Mutating a minibinder against an ASCH domain-containing protein

The target is an ASCH domain-containing protein from Gemmataceae.

Target sequence: MSRSPSRHSSAVSWALSVRQPWAGLLVAGVKTIELRRWAARHRGWTLIHAAQWPAGEALGWRYVAEAAVRYPRLWELCTLRGGIIGMAELVECVRYTQAGQFAADSSRHLQPPEAFHPGLYGFLFRQPRPLPYYACKGQTFFFPVEGFHTHE

Starting binder: MEMTEEEFEEMLKKLEKLVESDSFEEMKSEARETFIKMVRAGVSDKILEKFMERVAKLIKRYRKRKEKKKR

Modelled complex:
Amino acid sequence: MSRSPSRHSSAVSWALSVRQPWAGLLVAGVKTIELRRWAARHRGWTLIHAAQWPAGEALGWRYVAEAAVRYPRLWELCTLRGGIIGMAELVECVRYTQAGQFAADSSRHLQPPEAFHPGLYGFLFRQPRPLPYYACKGQTFFFPVEGFHTHE
Amino acid sequence: MEMTEEEFEEMLKKLEKLVESDSFEEMKSEARETFIKMVRAGVSDKILEKFMERVAKLIKRYRKRKEKKKR
Repeated sequence: MSRSPSRHSSAVSWALSVRQPWAGLLVAGVKTIELRRWAARHRGWTLIHAAQWPAGEALGWRYVAEAAVRYPRLWELCTLRGGIIGMAELVECVRYTQAGQFAADSSRHLQPPEAFHPGLYGFLFRQPRPLPYYACKGQTFFFPVEGFHTHE
Repeated sequence: MEMTEEEFEEMLKKLEKLVESDSFEEMKSEARETFIKMVRAGVSDKILEKFMERVAKLIKRYRKRKEKKKR
């Protein structure tokens, strides 16, 4: 009389909505730190949701163009919007309190040193991988996605 | 400057024809190559973003059509 497997450890899959092309860059592992002005309480596997509206800037697209010559699937990932496009494991939340600390991570968050502001947090992701596209509405902060498994 | 609205729309018409002819992989490859050329040519941020918006809409349209035909 087992109602569910013992390894059904997560009833809720948590997602983070990220604007393109940063969502695709994150799922491809070109970007490993996502910046926010709030601290992450969540740790573990995280669904990466590509926001409906893009970032509205060219910086991320320039990273895409550079890498897409070698990795055509990166470009494809960056064209998806309004749904889940992949997953990655959130392993650390760094609070940036000094410009030097922020600048040292520029290769991970992909922002110039001048983008530093007190109160920025960096969400460090590892083991990124794409998932089949799943259309759904995004929400602010980490939000639950029902009926979706991230433990595999 | 070098990119007129007519030139921009002509590029998109080519991609739209590929989507309509079920040449989705070719459309993706053509869009990617065009995008890379635009970035290398120094096309403005606004034009690049507009291009990606239009491509994303084409991809969304194709996926909806494919889902309806899956039955």

Every structure and every effect on binding described here is a model's prediction, not a measurement.

The first variant, p.Met52Tyr, ranks worse than the starting binder, our initial parent sequence. Met52, in the binder's third helix, rests against target Trp61, Trp75 and Thr79. With tyrosine the model cannot place the binder reliably, perhaps because a rigid ring fits poorly where a flexible chain lay.

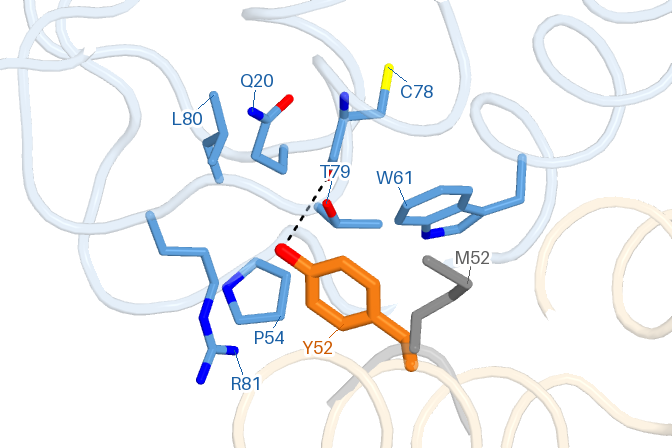
The p.Met52Tyr site near target Trp61 and Thr79, with the old side chain gray, the new one orange and target residues blue. These views use one predicted model apiece and draw its polar contacts as dashes; the text goes by what most predictions agree on, which may be fewer bonds.

With p.Ala31Met + p.Glu53Asp + p.Arg63Lys, the ranking is about the same. Binder Asp53 keeps the salt bridge to target Arg81, while Met31 only grazes target Trp75, which alanine sat against. Binder position 63 stays peripheral.

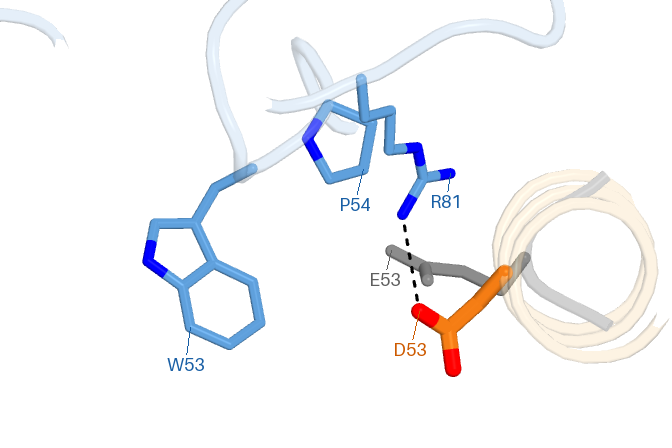
The p.Glu53Asp site with target Trp53, Pro54 and Arg81.

The variant p.Lys28Glu + p.Glu49Phe + p.Ile59Gln also ranks level with the parent sequence. The binder gives up a salt bridge to target Glu76 and a hydrogen bond to target Trp61. Its Glu28 and Gln59 form hydrogen bonds to target Trp75 and Thr79, respectively, which may compensate.

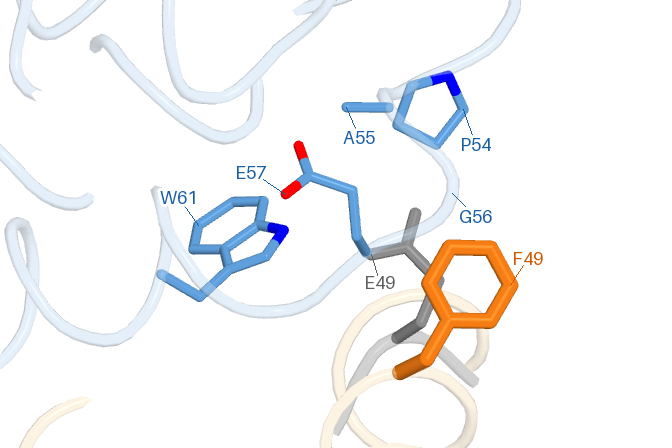
The p.Glu49Phe site with target Gly56, Glu57 and Trp61.

On its own, p.Phe35Tyr underperforms in silico. Phe35, in the binder's second helix, lies against target Trp61, Ala65 and Trp75, and tyrosine yields no dependable complex. The added hydroxyl probably lacks room or a partner on this hydrophobic surface.

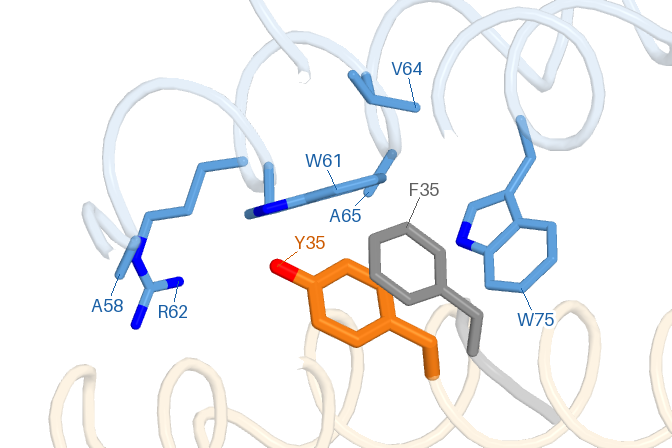
The p.Phe35Tyr site with target Trp61, Ala65 and Trp75.

By the model, p.Ile36Tyr + p.Glu49Arg + p.Glu53Lys is about as likely to bind as the parent sequence. Binder Tyr36 trades target Val69 for Ala65, Ala68 and Trp75, and binder Arg49 hydrogen-bonds to the backbone of target Gly56. The salt bridge from position 53 to target Arg81 disappears, so it seems dispensable here.

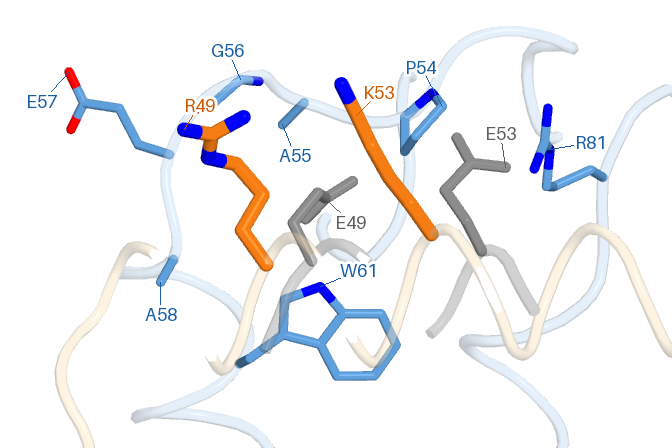
The p.Glu49Arg and p.Glu53Lys sites with target Gly56, Glu57 and Arg81.

The combination p.Arg32His + p.Ile36Tyr + p.Ala56Asn ranks worse. The original residues touch target Pro72 and Trp75, Val69, and Arg81, respectively, but the variant's placement is uncertain. Binder Tyr36 was tolerated above, which casts suspicion on the other mutations without isolating either.

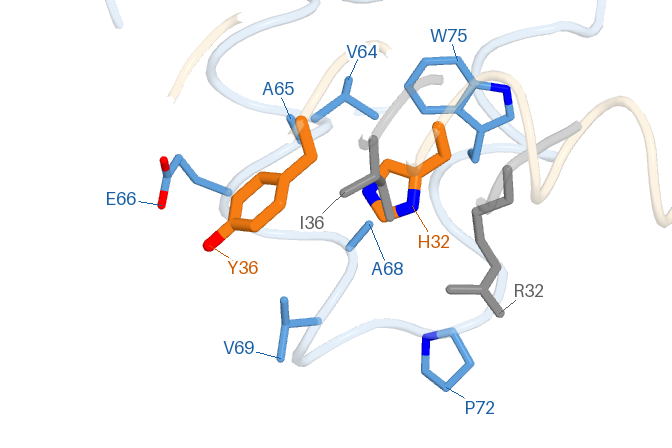
The p.Arg32His and p.Ile36Tyr sites with target Val69, Pro72 and Trp75.

For p.Glu49Ala, the ranking hardly moves. Alanine touches target Ala58 in place of glutamate's contact with Gly56 and hydrogen bond to Trp61. In this parent sequence, that bond apparently adds little.

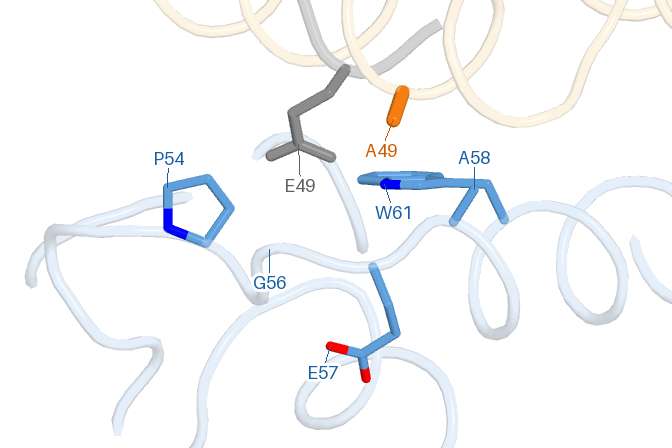
The p.Glu49Ala site with target Gly56, Ala58 and Trp61.

The variant p.Lys28Ser + p.Phe35Arg + p.Arg63Met is far less likely to bind, by the model, which finds no convincing arrangement. Placing a charge between the target's tryptophans is a plausible cause, although the lysine that paired with target Glu76 is removed too.

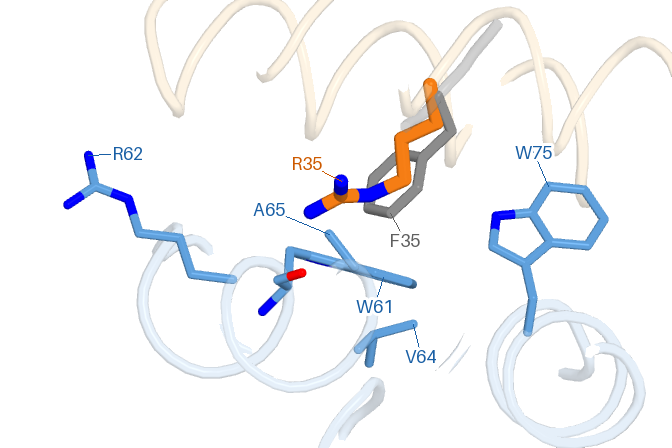
The p.Phe35Arg site with target Trp61, Ala65 and Trp75, the variant laid onto the earlier design's pose.

Next, p.Ala31Glu ranks worse. Alanine in the binder's second helix sits against target Trp75, whereas glutamate only brushes it. The binder shifts, gaining contacts with target Ala58 and Arg62 but losing the salt bridge to target Glu76. A carboxylate may be unwelcome beside the indole ring.

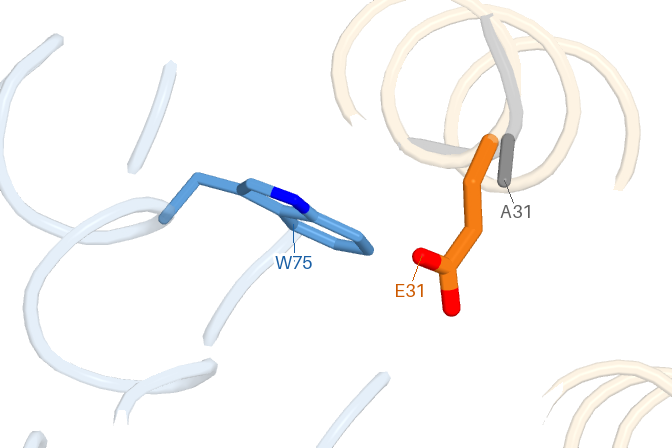
The p.Ala31Glu site with target Trp75, the old binder laid onto the new pose.

The mutation p.Phe35Leu outperforms the parent sequence in silico by a wide margin and is carried forward. Leucine meets the same target residues, Trp61, Ala65 and Trp75. Nearby, binder Lys28 gains a backbone hydrogen bond to target Trp75, and binder Ile36 and Val39 reach target Ala65 and Arg62, although the salt bridge to target Arg81 goes. The smaller hydrophobic side chain probably lets the helix settle more snugly.

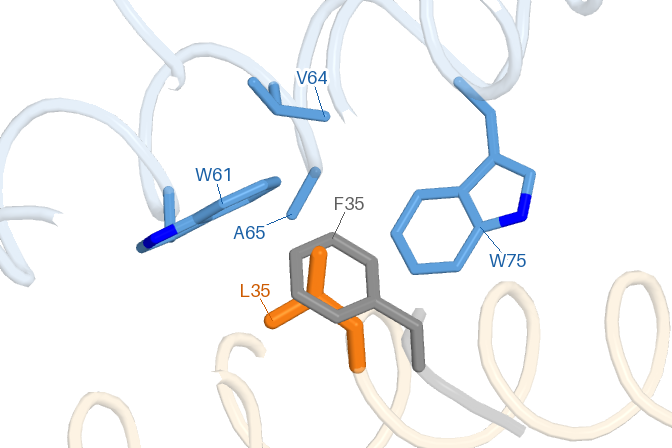
The p.Phe35Leu site with target Trp61, Val64, Ala65 and Trp75.

Against this new parent sequence, p.Glu49Leu ranks worse. Binder Glu49 now hydrogen-bonds to the backbone of target Ala58. Leucine still touches target Glu57 and Ala58 but cannot make that bond. Since alanine was tolerated earlier, the position's needs may depend on how the binder sits.

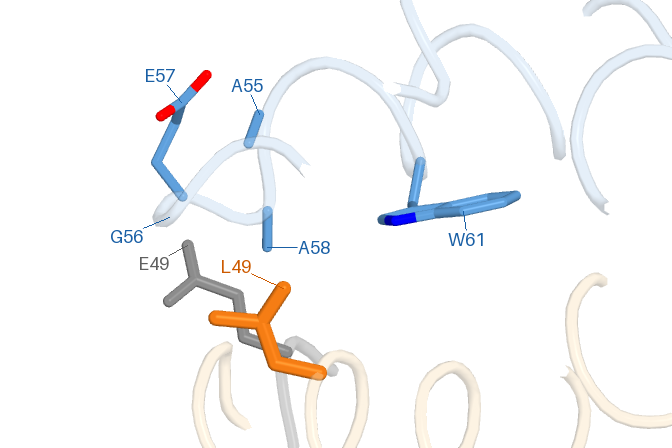
The p.Glu49Leu site with target Glu57, Ala58 and Trp61.

With p.Asp45Met, the binder is much less likely to bind, by the model. Methionine, in the binder's third helix, keeps contact with target Ala58 but loses aspartate's salt bridge to target Arg62. Backbone hydrogen bonds from binder Lys28 and Val43 also vanish, suggesting that the charge pair steadies the wider interface.

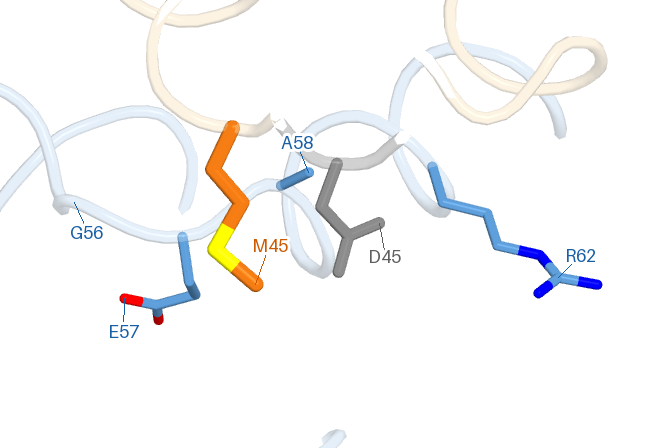
The p.Asp45Met site with target Ala58 and Arg62.

The variant p.Leu35Tyr + p.Leu48Phe + p.Lys60Arg ranks far worse, and its docking is unresolved. Aromatic rings replace binder Leu35, between the target's tryptophans, and binder Leu48, against target Ala58 and Arg62. Crowding is plausible and agrees with the earlier Tyr35 result, but the mutations cannot be separated.

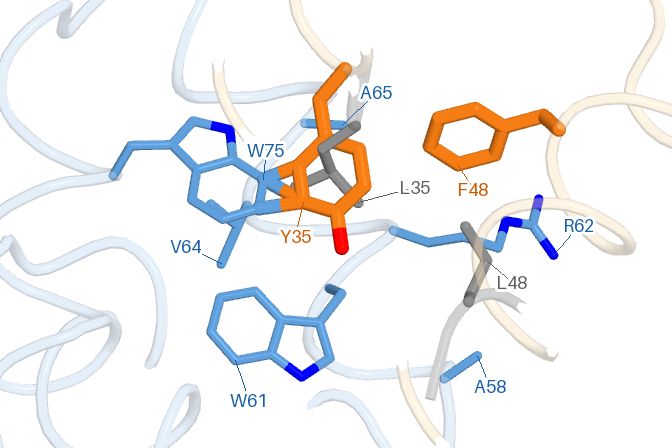
The p.Leu35Tyr and p.Leu48Phe sites with target Ala58, Trp61, Arg62 and Trp75.

In silico, p.Arg32Gln + p.Leu35Met + p.Leu48Phe underperforms heavily. Binder Gln32 hydrogen-bonds to target Trp75, where arginine bonded to the backbone of target Ala68. Binder Met35 trades target Trp61 for Val64, and binder Phe48 trades target Ala58 for Trp61. Binder Ile36 also loses its contacts, so the hydrophobic surfaces may mesh less well overall.

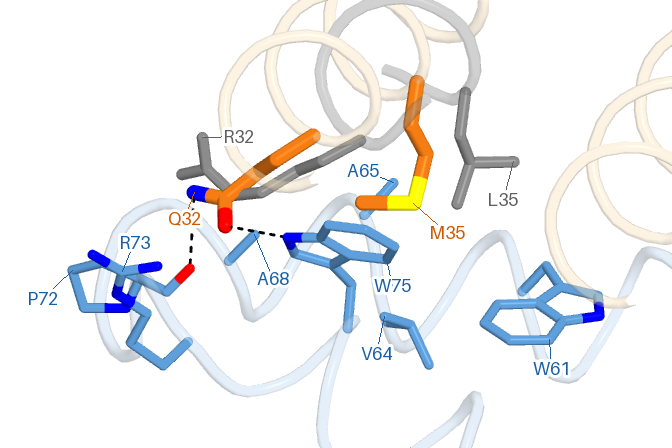
The p.Leu35Met and p.Arg32Gln sites with target Val64, Ala65, Ala68 and Trp75.

The variant p.Arg32Lys + p.Leu48Ile + p.Ala56Phe ranks better and becomes the parent sequence. Binder Lys32 stays against target Trp75 without arginine's hydrogen bond, and binder Ile48 retains target Ala58 and Arg62. Where alanine touched target Trp53 and Arg81, binder Phe56 spreads across Ala55, Trp61, Thr79 and Arg81. That broader coverage could explain the gain, but no variant tests it alone.

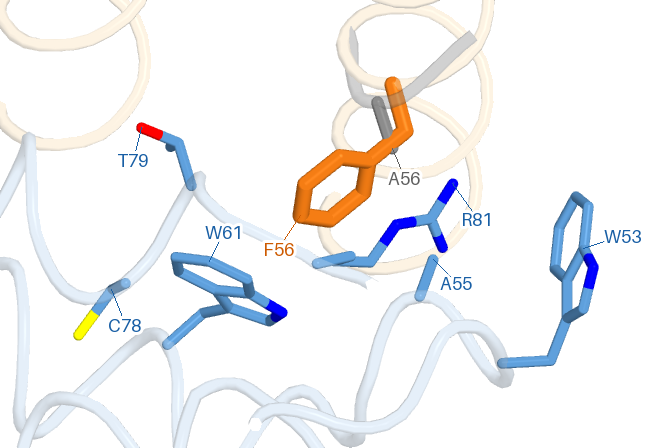
The p.Ala56Phe site with target Ala55, Trp61, Thr79 and Arg81.

Adding p.Lys37Glu + p.Val43Ser + p.Lys60Asp leaves the ranking essentially unchanged. Binder position 37 stays clear of the target, and Ser43, in the binder's loop, keeps a backbone hydrogen bond to target Arg62. Binder Asp60 gains a salt bridge to target Arg81 with no evident net benefit.

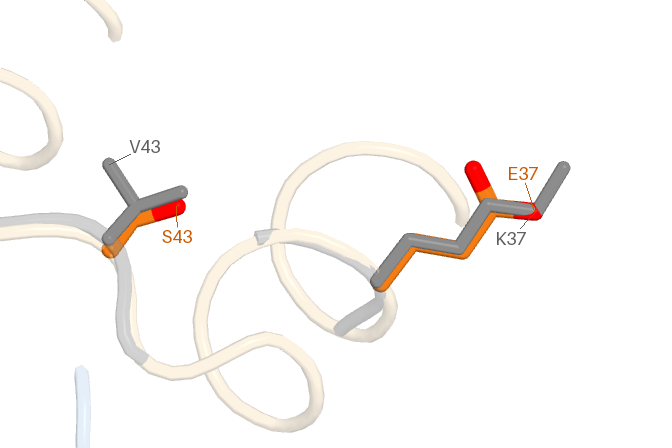
The p.Val43Ser and p.Lys37Glu sites, with no target residue close enough to be drawn.

By the model, p.Leu15Ala + p.Lys28Ala + p.Lys60Asp is less likely to bind. Binder Ala28 preserves the backbone hydrogen bond to target Trp75, and binder Asp60 again pairs with target Arg81, so the contacts do not explain the decline. Leu15, in the binder's first helix, has no steady target contact but might support the fold.

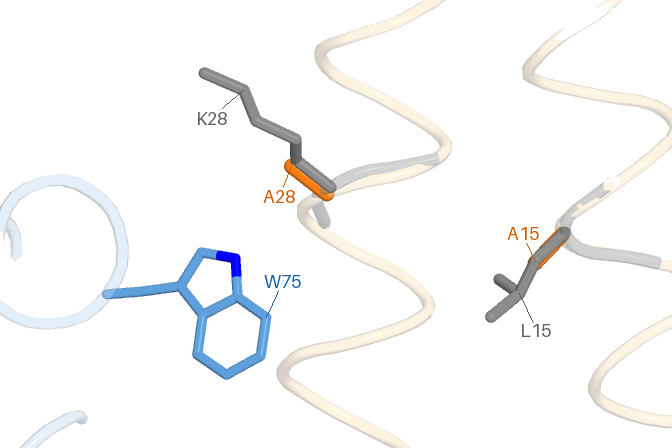
The p.Lys28Ala and p.Leu15Ala sites with target Trp75.

The mutation p.Ala31Pro ranks worse. Proline still sits against target Trp75, but binder Leu35 loses that contact. Lacking a backbone amide hydrogen, proline may distort the binder's second helix.

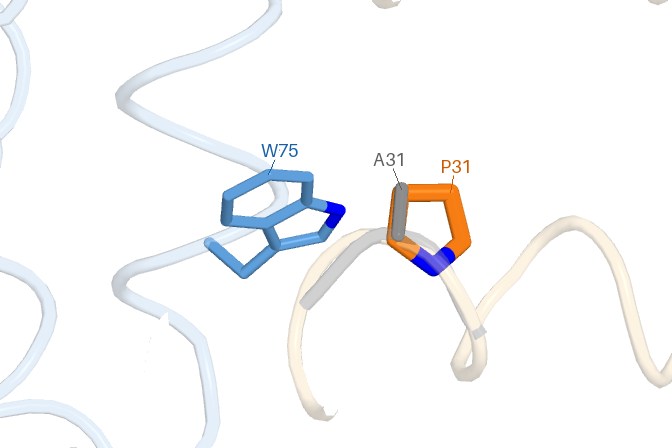
The p.Ala31Pro site with target Trp75.

With p.Leu35Thr, the binder underperforms in silico. Threonine keeps target Trp75 but loses Trp61 and Ala65, and binder Lys28 loses its backbone hydrogen bond. This side chain is probably too short and polar to span the site.

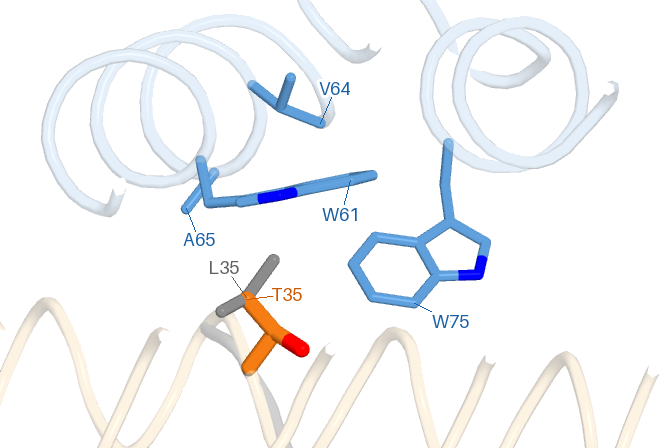
The p.Leu35Thr site with target Trp61, Ala65 and Trp75.

The best design overall carries p.Arg32Lys + p.Phe35Leu + p.Leu48Ile + p.Ala56Phe. It ranks far better than the starting binder, and its predicted interface is confident.

Final binder: MEMTEEEFEEMLKKLEKLVESDSFEEMKSEAKETLIKMVRAGVSDKIIEKFMERVFKLIKRYRKRKEKKKR

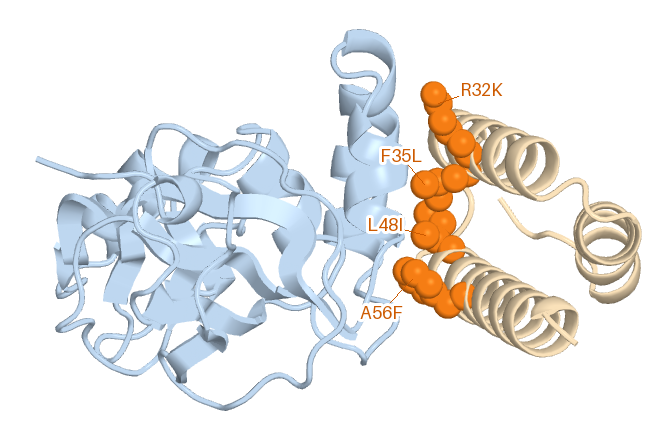
The whole final complex, with the target pale blue, the binder pale orange and side chains that differ from the start as orange spheres.

The predictions favor a binder whose second and third helices cover target Trp61, Ala65 and Trp75 with well-fitted hydrophobic side chains. Leucine is the preferred residue at binder position 35, where phenylalanine, tyrosine and threonine all do less well. Methionine suits position 52 better than tyrosine, and alanine suits position 31 better than glutamate or proline. Phenylalanine at 56, isoleucine at 48 and lysine at 32 are favored as a set, while both variants with phenylalanine at 48 fare badly.

Among polar contacts, the predictions favor keeping binder Asp45 paired with target Arg62 and, once Leu35 is present, binder Glu49 bonded to the backbone of target Ala58. Avoid replacing either with a hydrophobic residue in that setting. Salt bridges to target Glu76 and Arg81 appear optional.